# Fitting a helical minibinder to a bacterial HEPN domain protein

The starting design is an 82-residue minibinder that lays its second and third helices against a bacterial HEPN domain-containing protein.

Target: MAKDLKDILKLWKIKAEHDIKAAEKELFSIDPLTDIVCFHAQQAAEKYLKYFLVSKGEVPSKTHNLKELLIKCISFDEEFKQLDYIIFMTEYAVEMRYPDDFYIPTIKEANEAYKAALNVSKFVLSKISI

Starting binder: MSELEEFVERLREIAEEAEENNETAKETVKAILKASAEKIREMIDEGAEDDEMVEVLEFARKAAYKVKQGMSLSEALEELLQ

Co-folded model of the target and the binder:
Amino acid sequence: MAKDLKDILKLWKIKAEHDIKAAEKELFSIDPLTDIVCFHAQQAAEKYLKYFLVSKGEVPSKTHNLKELLIKCISFDEEFKQLDYIIFMTEYAVEMRYPDDFYIPTIKEANEAYKAALNVSKFVLSKISI
Amino acid sequence: MSELEEFVERLREIAEEAEENNETAKETVKAILKASAEKIREMIDEGAEDDEMVEVLEFARKAAYKVKQGMSLSEALEELLQ
Repeated sequence: MAKDLKDILKLWKIKAEHDIKAAEKELFSIDPLTDIVCFHAQQAAEKYLKYFLVSKGEVPSKTHNLKELLIKCISFDEEFKQLDYIIFMTEYAVEMRYPDDFYIPTIKEANEAYKAALNVSKFVLSKISI
Repeated sequence: MSELEEFVERLREIAEEAEENNETAKETVKAILKASAEKIREMIDEGAEDDEMVEVLEFARKAAYKVKQGMSLSEALEELLQ
């Protein structure tokens, strides 16, 4: 039982780290797919927030809404409020699948998403490693 | 020295290594892009401006593209810094 919960927690961390790496690898390629960078950046932020919540004994949430996740995180630690700026990434959770969604993020937007995901990673890890 | 100037100096070092080691274009492109990733992560940690980071990213991609097209990195840098 406790072993299973620790394994689940470890998996959330590993999956979040994989999303950081995917965003990084794509951003620093010669012809980056900026929508893919932004998608993985959002996935990383989502998974790190879930990782924190699981570390606090919460059941993993299904939501992609970063605001909902942050509200829950803030209830445990008010300092999570400094991450409010990441909410803009919520729209990246759904891949821009339809041609009429013509917006492709700029390199600047992709870098901003990557930076936000890294900041979420560093912040969450600082809260757990005590 | 500006963040871009520091990055350019790093690329000059990579250019020297590429010539000394007789590296392929593919190896040099990989080194350029790896160097940009390292620089961007450093700039994020230091709180650099977003526009400064975009300059580094775009310079790196332009240099990598010229090397992919057959130019040496040294020649690419000369062309980009005109």

The binder's nonpolar side chains cover a target loop around Phe28 and Ile30, along with the neighbouring helical surface from Ile107 to Lys115. Salt bridges reach target Glu24, Asp31, Lys108, Lys115 and Lys122.

Nothing here is measured in a lab: every structure and outcome is a computed prediction. Substitutions are always in the binder, and each round is compared with the parent sequence, the best design up to that point.

## Round 1

Ile44 to Thr and Met53 to Glu replace two residues resting on target Lys115, with Ile44 also touching Tyr114. The change seems to hurt badly, and no reliable complex is predicted. Both substitutions add polarity, which may spoil packing along the lysine's hydrocarbon stem.

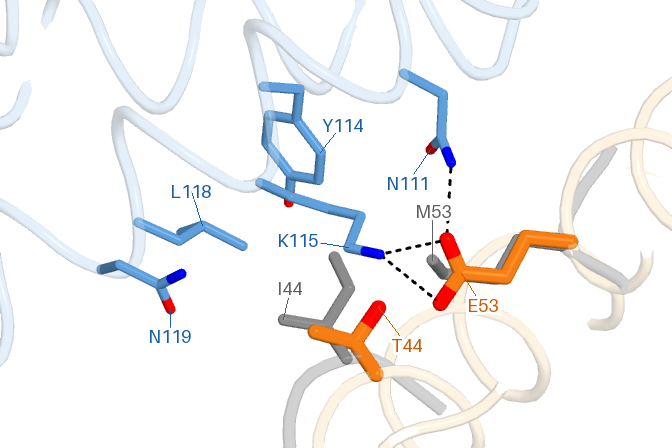
Ile44 to Thr and Met53 to Glu near target Tyr114 and Lys115, with old side chains gray, new ones orange and target residues blue. In every panel, a dashed line is a polar contact in that particular model; the discussion ignores those that don't recur across predictions.

## Round 2

This round combines Ser36 to Gly, Ala37 to Met and Arg61 to Asn. Ser36 grazes target Phe28 and Ala37 packs against it, while Arg61 contacts target Ile30, Asp31 and Pro32. Following these substitutions, the binder is predicted to bind much more strongly, and all three carry forward.

Gly36 still only grazes Phe28, but Met37 spans target Glu24 and Phe28. Asn61 gives up the Asp31 salt bridge and hydrogen-bonds to the target's Ser29 backbone. Binder Leu33 shifts from target Ile30 to Phe28, and Leu57 gains target Leu27. Fuller coverage of Phe28 may explain the gain, though no substitution is isolated.

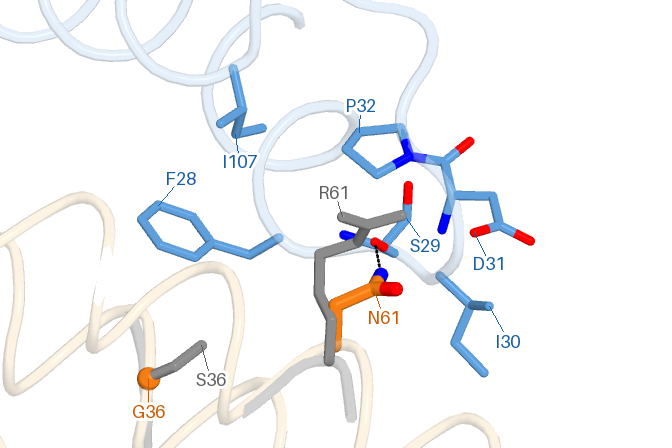
Arg61 to Asn and Ser36 to Gly beside target Phe28 through Pro32.

## Round 3

Asp51 to His, Glu58 to Arg and Ala64 to Phe come together. Asp51 pairs with target Lys108, Glu58 has no steady partner, and Ala64 touches target Ile30. The predicted hold loosens sharply, leaving no dependable pose. Removing a salt bridge or crowding Ile30 could be responsible.

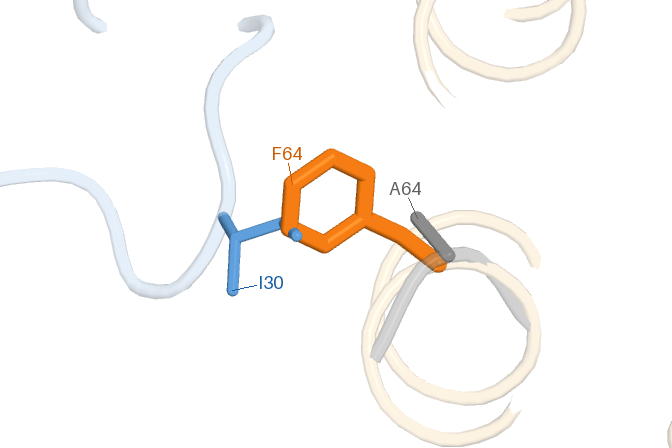
Ala64 to Phe near target Ile30, overlaid on the parent's pose.

## Round 4

The substitutions are Leu33 to Phe, Leu57 to Asn and Glu58 to Lys. Leu33 touches target Phe28 and Ser29, Leu57 sits among target Leu27, Phe28, Ile107 and Asn111, and Glu58 lacks a partner. This variant is expected to engage far less tightly than its parent and has no convincing placement. Asparagine plausibly suits that largely greasy site poorly.

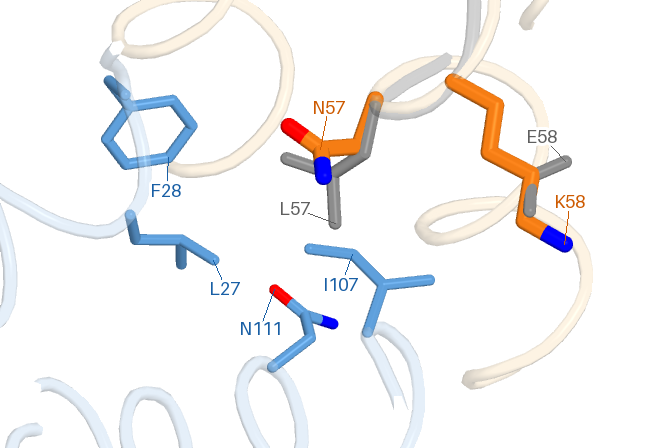
Leu57 to Asn and Glu58 to Lys near target Leu27, Phe28 and Ile107, overlaid on the parent's pose.

## Round 5

Ile40 to Leu, Asp45 to Asn and Val54 to Leu alter contacts with target Phe28, Lys122 and Lys108, respectively. The change seems very harmful, with no trustworthy pose. Even these conservative swaps remove a charge and reshape two packing residues, and either effect might matter.

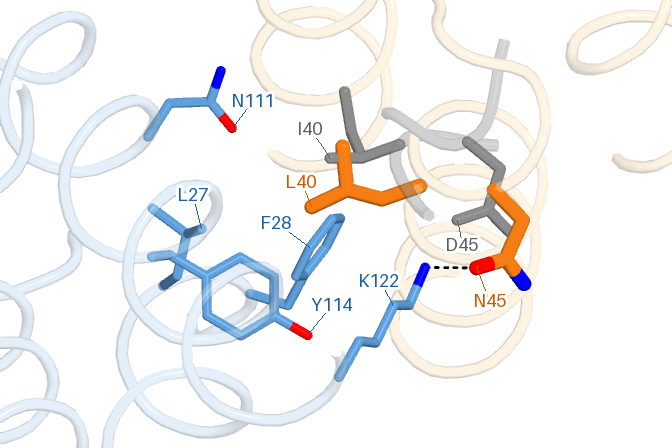
Ile40 to Leu and Asp45 to Asn with target Phe28, Tyr114 and Lys122.

## Round 6

Ile44 to Leu, Leu57 to Glu and Glu58 to Ser affect the contact with target Tyr114 and Lys115, the site beside target Leu27 and Phe28, and an unpartnered position. Predicted binding is much weaker, and the binder finds no clear placement. Burying a carboxylate at position 57 is a likely cost.

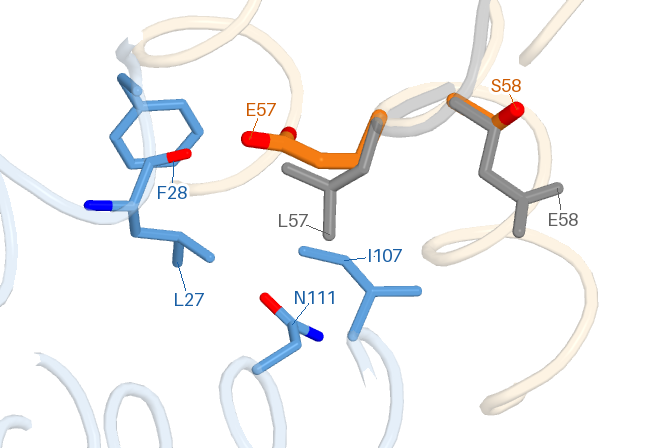
Leu57 to Glu and Glu58 to Ser near target Leu27, Phe28 and Ile107, overlaid on the parent's pose.

## Round 7

Here Leu57 to Gln joins Asn61 to Met and Tyr65 to Met. Leu57 fills its largely nonpolar site, Asn61 bonds to the target's Ser29 backbone, and Tyr65 brushes target Ile30. The modelled grip loosens greatly.

Gln57 hydrogen-bonds to the target's Leu27 backbone but loses Ile107 and Asn111. Met61 trades its backbone bond for packing on target Pro32 and Ile107, and Met65 rests on Ile30. The new contacts apparently fail to repay those lost.

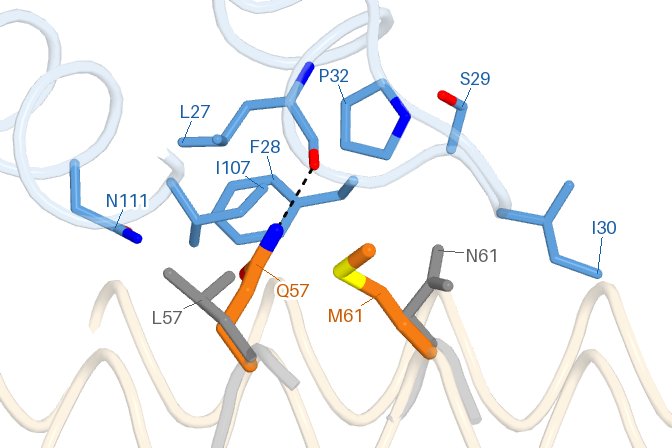
Leu57 to Gln and Asn61 to Met among target Leu27, Ser29, Pro32 and Ile107.

## Round 8

Leu57 to Ile and Tyr65 to Lys change the residue between target Phe28 and Ile107 and the one brushing target Ile30. The variant is predicted to engage more tightly than its parent, and both substitutions are kept.

Ile57 retains leucine's partners, while Lys65 packs on Ile30 and forms a salt bridge with target Asp31. Binder Val54 gains target Ile107, and Asn61 adds a bond to the target's Leu27 backbone. The new charge pair, closer seating, or both may help.

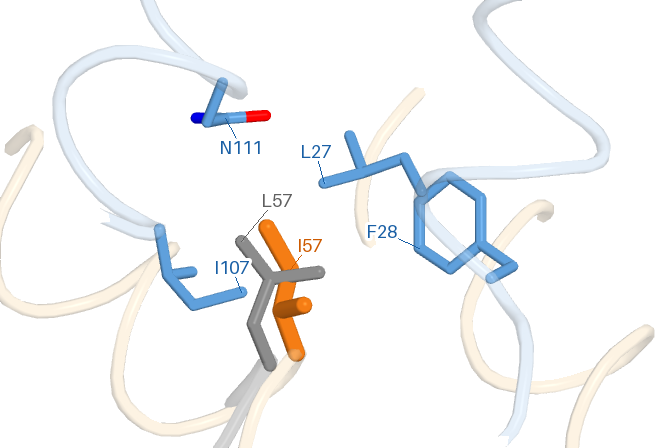
Leu57 to Ile among target Leu27, Phe28, Ile107 and Asn111.

## Round 9

Glu16 to Arg and Lys39 to His, both without steady target contacts, accompany Met53 to Asp at target Lys115. The change seems to hurt considerably.

Asp53 forms a salt bridge with Lys115 and a hydrogen bond to target Asn111, but binder Ile44 loses target Tyr114 and Val54 loses target Ile107. Those packing contacts may be worth more than the polar ones.

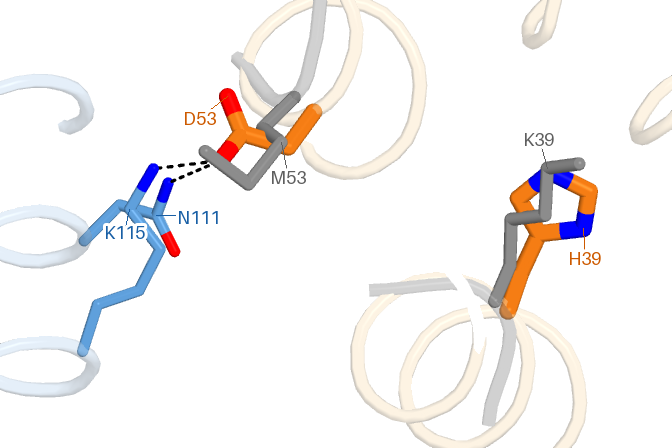
Met53 to Asp and Lys39 to His, with target Asn111 and Lys115.

## Round 10

Leu33 to Ile and Lys65 to Arg alter contacts with target Phe28 and Ser29, and with Ile30 and Asp31, respectively. The binder is expected to bind far more weakly, and its pose is uncertain. The contacts do not explain so large a drop from such similar side chains.

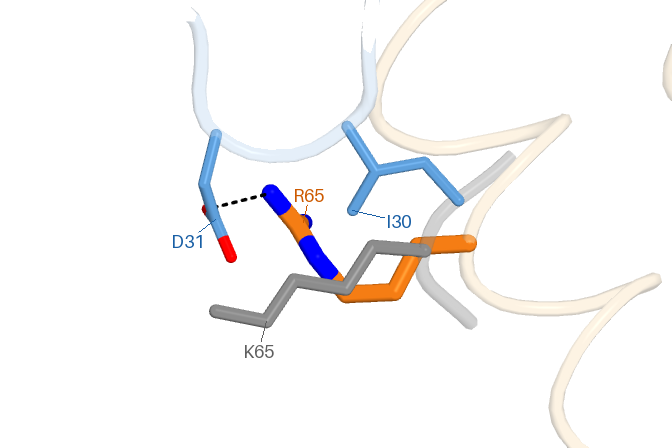
Lys65 to Arg beside target Ile30 and Asp31.

## Round 11

The substitutions are Val29 to Ile, Met37 to Val and Ala64 to Glu. Val29 grazes target Ile30, Ala64 packs on it, and Met37 covers target Glu24 and Phe28. The computed hold slackens markedly.

Val37 and Glu64 keep the old partners, but Ile29 has none. Binder Arg41 and Ile44 both lose target Tyr114, and Leu33 loses Ser29. Shorter valine may seat the helix differently, or glutamate may sit poorly against Ile30.

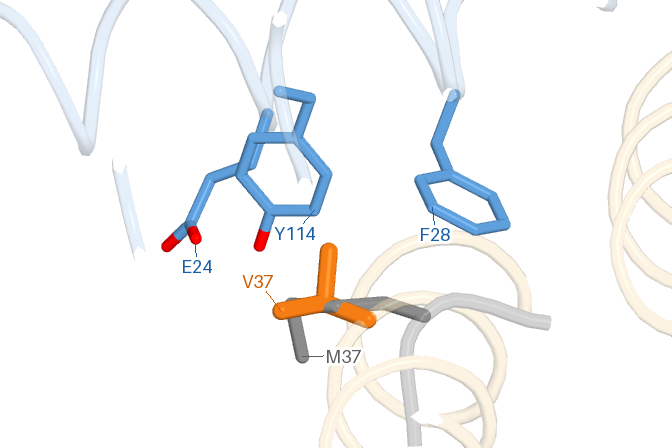
Met37 to Val near target Glu24, Phe28 and Tyr114.

## Round 12

Met53 to Asp and Lys68 to Met replace residues packing on target Lys115 and Ile30, respectively. This binder is predicted to engage much less tightly than its parent.

Met68 keeps Ile30. Asp53 repeats the polar contacts of round 9, and the same packing on target Tyr114 and Ile107 disappears. That repetition points toward Asp53, although it is never tested alone.

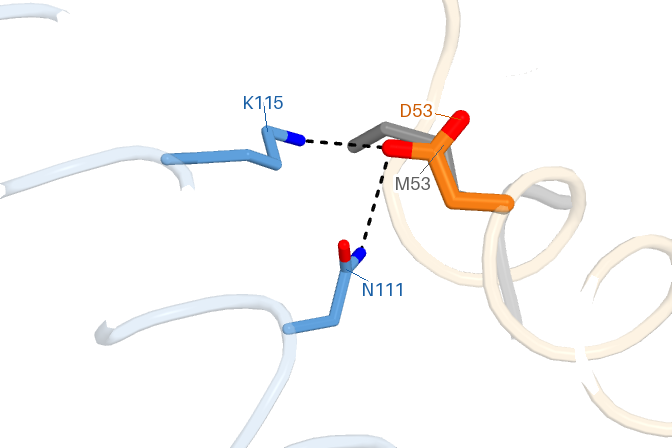
Met53 to Asp beside target Asn111 and Lys115.

## Round 13

Leu33 to Met changes the contact with target Phe28 and Ser29, and Glu58 to Ile replaces a residue that now touches target Ile107. The change seems to hurt, though less severely than the earlier losses.

Met33 adds target Ile30, but Ile58 has no steady partner. Binder Val54 loses Ile107, Ile57 loses Phe28, and Asn61 loses its bond to target Leu27, suggesting that the third helix sits less snugly.

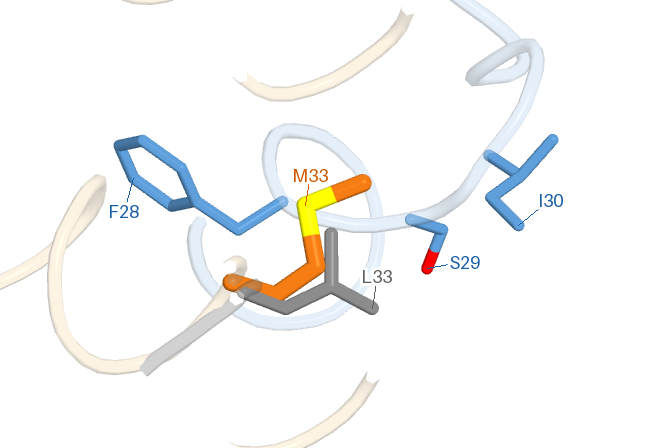
Leu33 to Met beside target Phe28, Ser29 and Ile30.

## Round 14

Met37 to Ile comes with Arg41 to Tyr and Asp50 to Leu. Met37 covers target Glu24 and Phe28, Arg41 bonds to Glu24 and Tyr114, and Asp50 pairs with target Lys115 near the like-charged Glu112. Predicted binding is far weaker, with no credible pose. Removing two salt bridges probably outweighs any relief of repulsion.

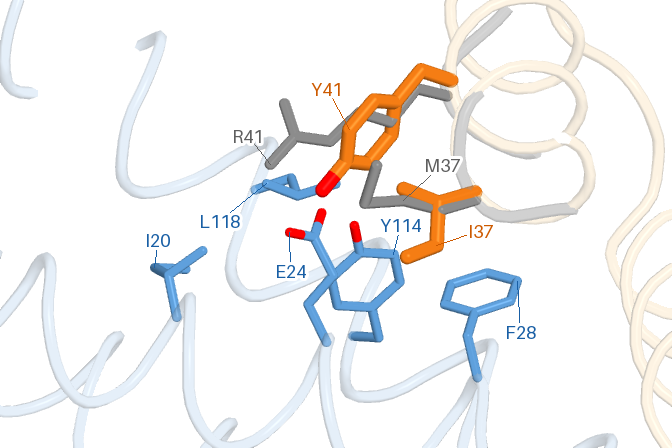
Arg41 to Tyr and Met37 to Ile near target Glu24, Phe28 and Tyr114, overlaid on the parent's pose.

## Round 15

Arg41 to His, Ile44 to Thr and Met53 to Phe rework the contacts with target Glu24, Tyr114 and Lys115. The expected hold weakens drastically, and no firm placement emerges. Histidine lacks arginine's reach and dependable charge, and the other two may fit Lys115 poorly.

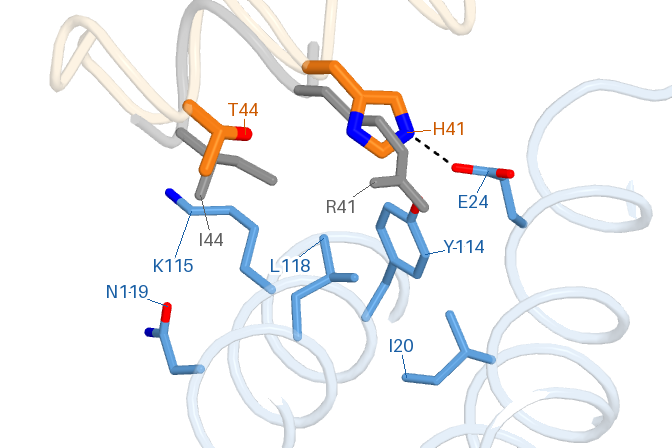
Arg41 to His and Ile44 to Thr near target Glu24, Tyr114 and Lys115.

## Round 16

Gly36 to Phe and Glu58 to Arg change a faint contact with target Phe28 and the packing on target Ile107. The variant is predicted to engage far less tightly than its parent and lacks a reliable pose. The ring may crowd Phe28, while arginine may be unwelcome near target Lys108.

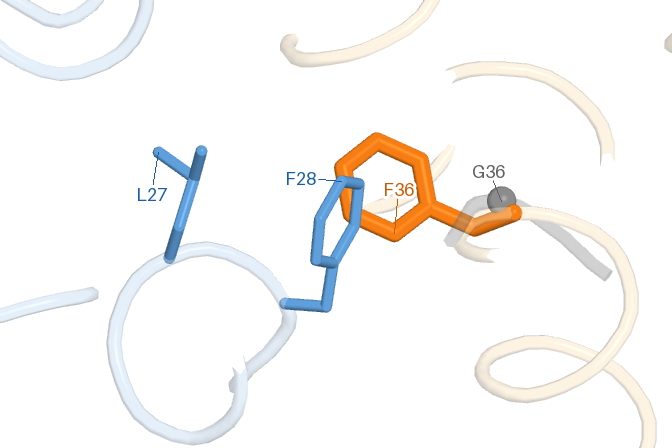
Gly36 to Phe near target Leu27 and Phe28, overlaid on the parent's pose.

## Round 17

Met37 to Phe and Asp50 to Phe replace the cover on target Glu24 and Phe28 and the salt bridge to target Lys115. The change seems highly damaging, leaving no believable complex. A rigid ring may not follow methionine's path, and Phe50 cannot supply the lost charge.

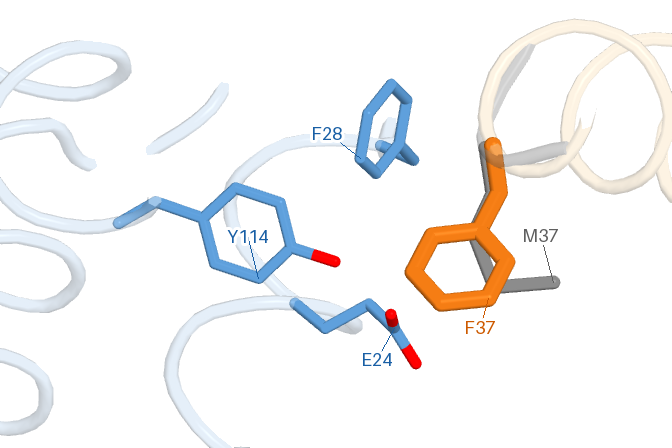
Met37 to Phe near target Glu24, Phe28 and Tyr114, overlaid on the parent's pose.

## Round 18

Leu33 to Ile, Met37 to Leu and Lys68 to Phe alter residues touching target Phe28 and Ser29, Glu24 and Phe28, and Ile30, respectively. The binder is computed to bind much more weakly.

Leu37 and Phe68 keep the old partners, but Ile33 loses Ser29. Binder Asn61 also stops packing on Ser29, and Ala64 leaves Ile30, suggesting a poorer fit along the loop.

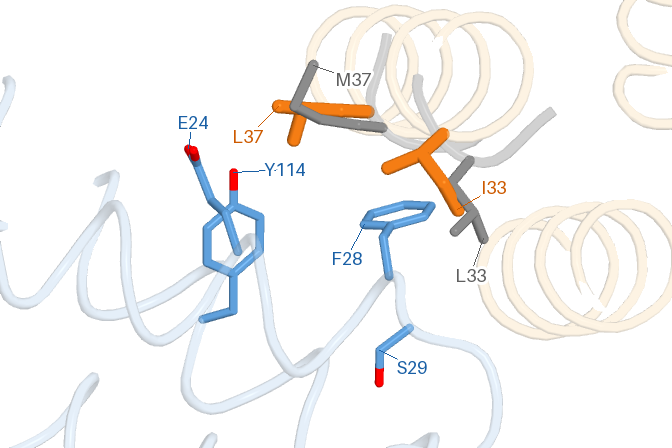
Met37 to Leu and Leu33 to Ile near target Glu24, Phe28 and Ser29.

## Round 19

Ile40 to Phe, Glu58 to Asp and Lys68 to Ile change the packing on target Phe28, Ile107 and Ile30, respectively. The predicted hold loosens severely, and no pose is dependable. As with leucine in round 5, position 40 may resist a different shape, but the effects cannot be separated.

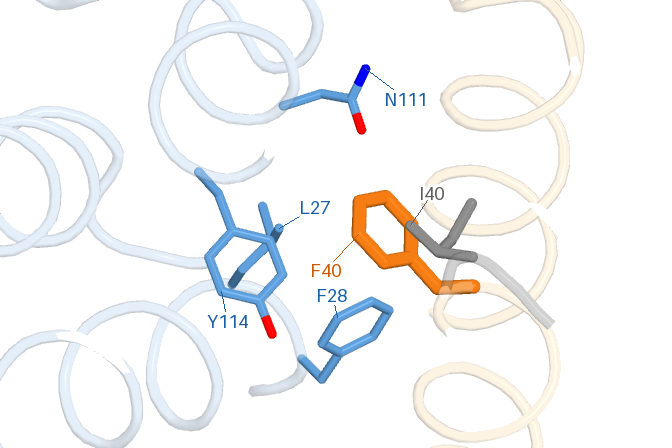
Ile40 to Phe near target Leu27, Phe28, Asn111 and Tyr114.

## What this target wants

The best design comes from round 8 and carries Ser36 to Gly, Ala37 to Met, Leu57 to Ile, Arg61 to Asn and Tyr65 to Lys. Its interface is confidently modelled, and it is predicted to bind far better than the start.

Final binder: MSELEEFVERLREIAEEAEENNETAKETVKAILKAGMEKIREMIDEGAEDDEMVEVIEFANKAAKKVKQGMSLSEALEELLQ

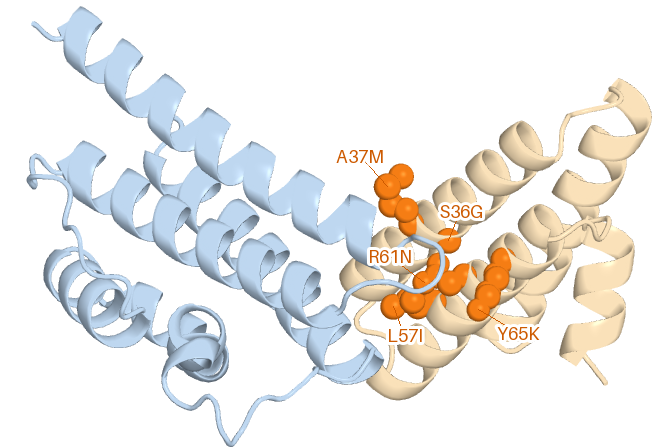
The final complex, with the target pale blue, the binder pale orange and side chains differing from the start as orange spheres.

Because substitutions always come in groups, individual preferences remain inferences. The predictions favor close nonpolar packing around target Phe28, using binder Leu33, flexible Met37, Ile40 and Ile57, with a small residue at 36. They also favor Ile44 and Met53 against target Tyr114 and Lys115, and Val54 and Glu58 against target Ile107.

Along the target loop, the favored binder has Asn61 bonding to the backbone, Ala64 and Lys68 touching Ile30, and Lys65 pairing with Asp31. Binder Arg41, Asp50 and Asp51 supply charges complementary to target Glu24, Lys115 and Lys108.

The predictions argue against polar residues at binder position 57, acids at 53, and new aromatic rings at the packed positions. Even similar side chains deserve caution, and a new salt bridge is a doubtful trade if it displaces existing packing.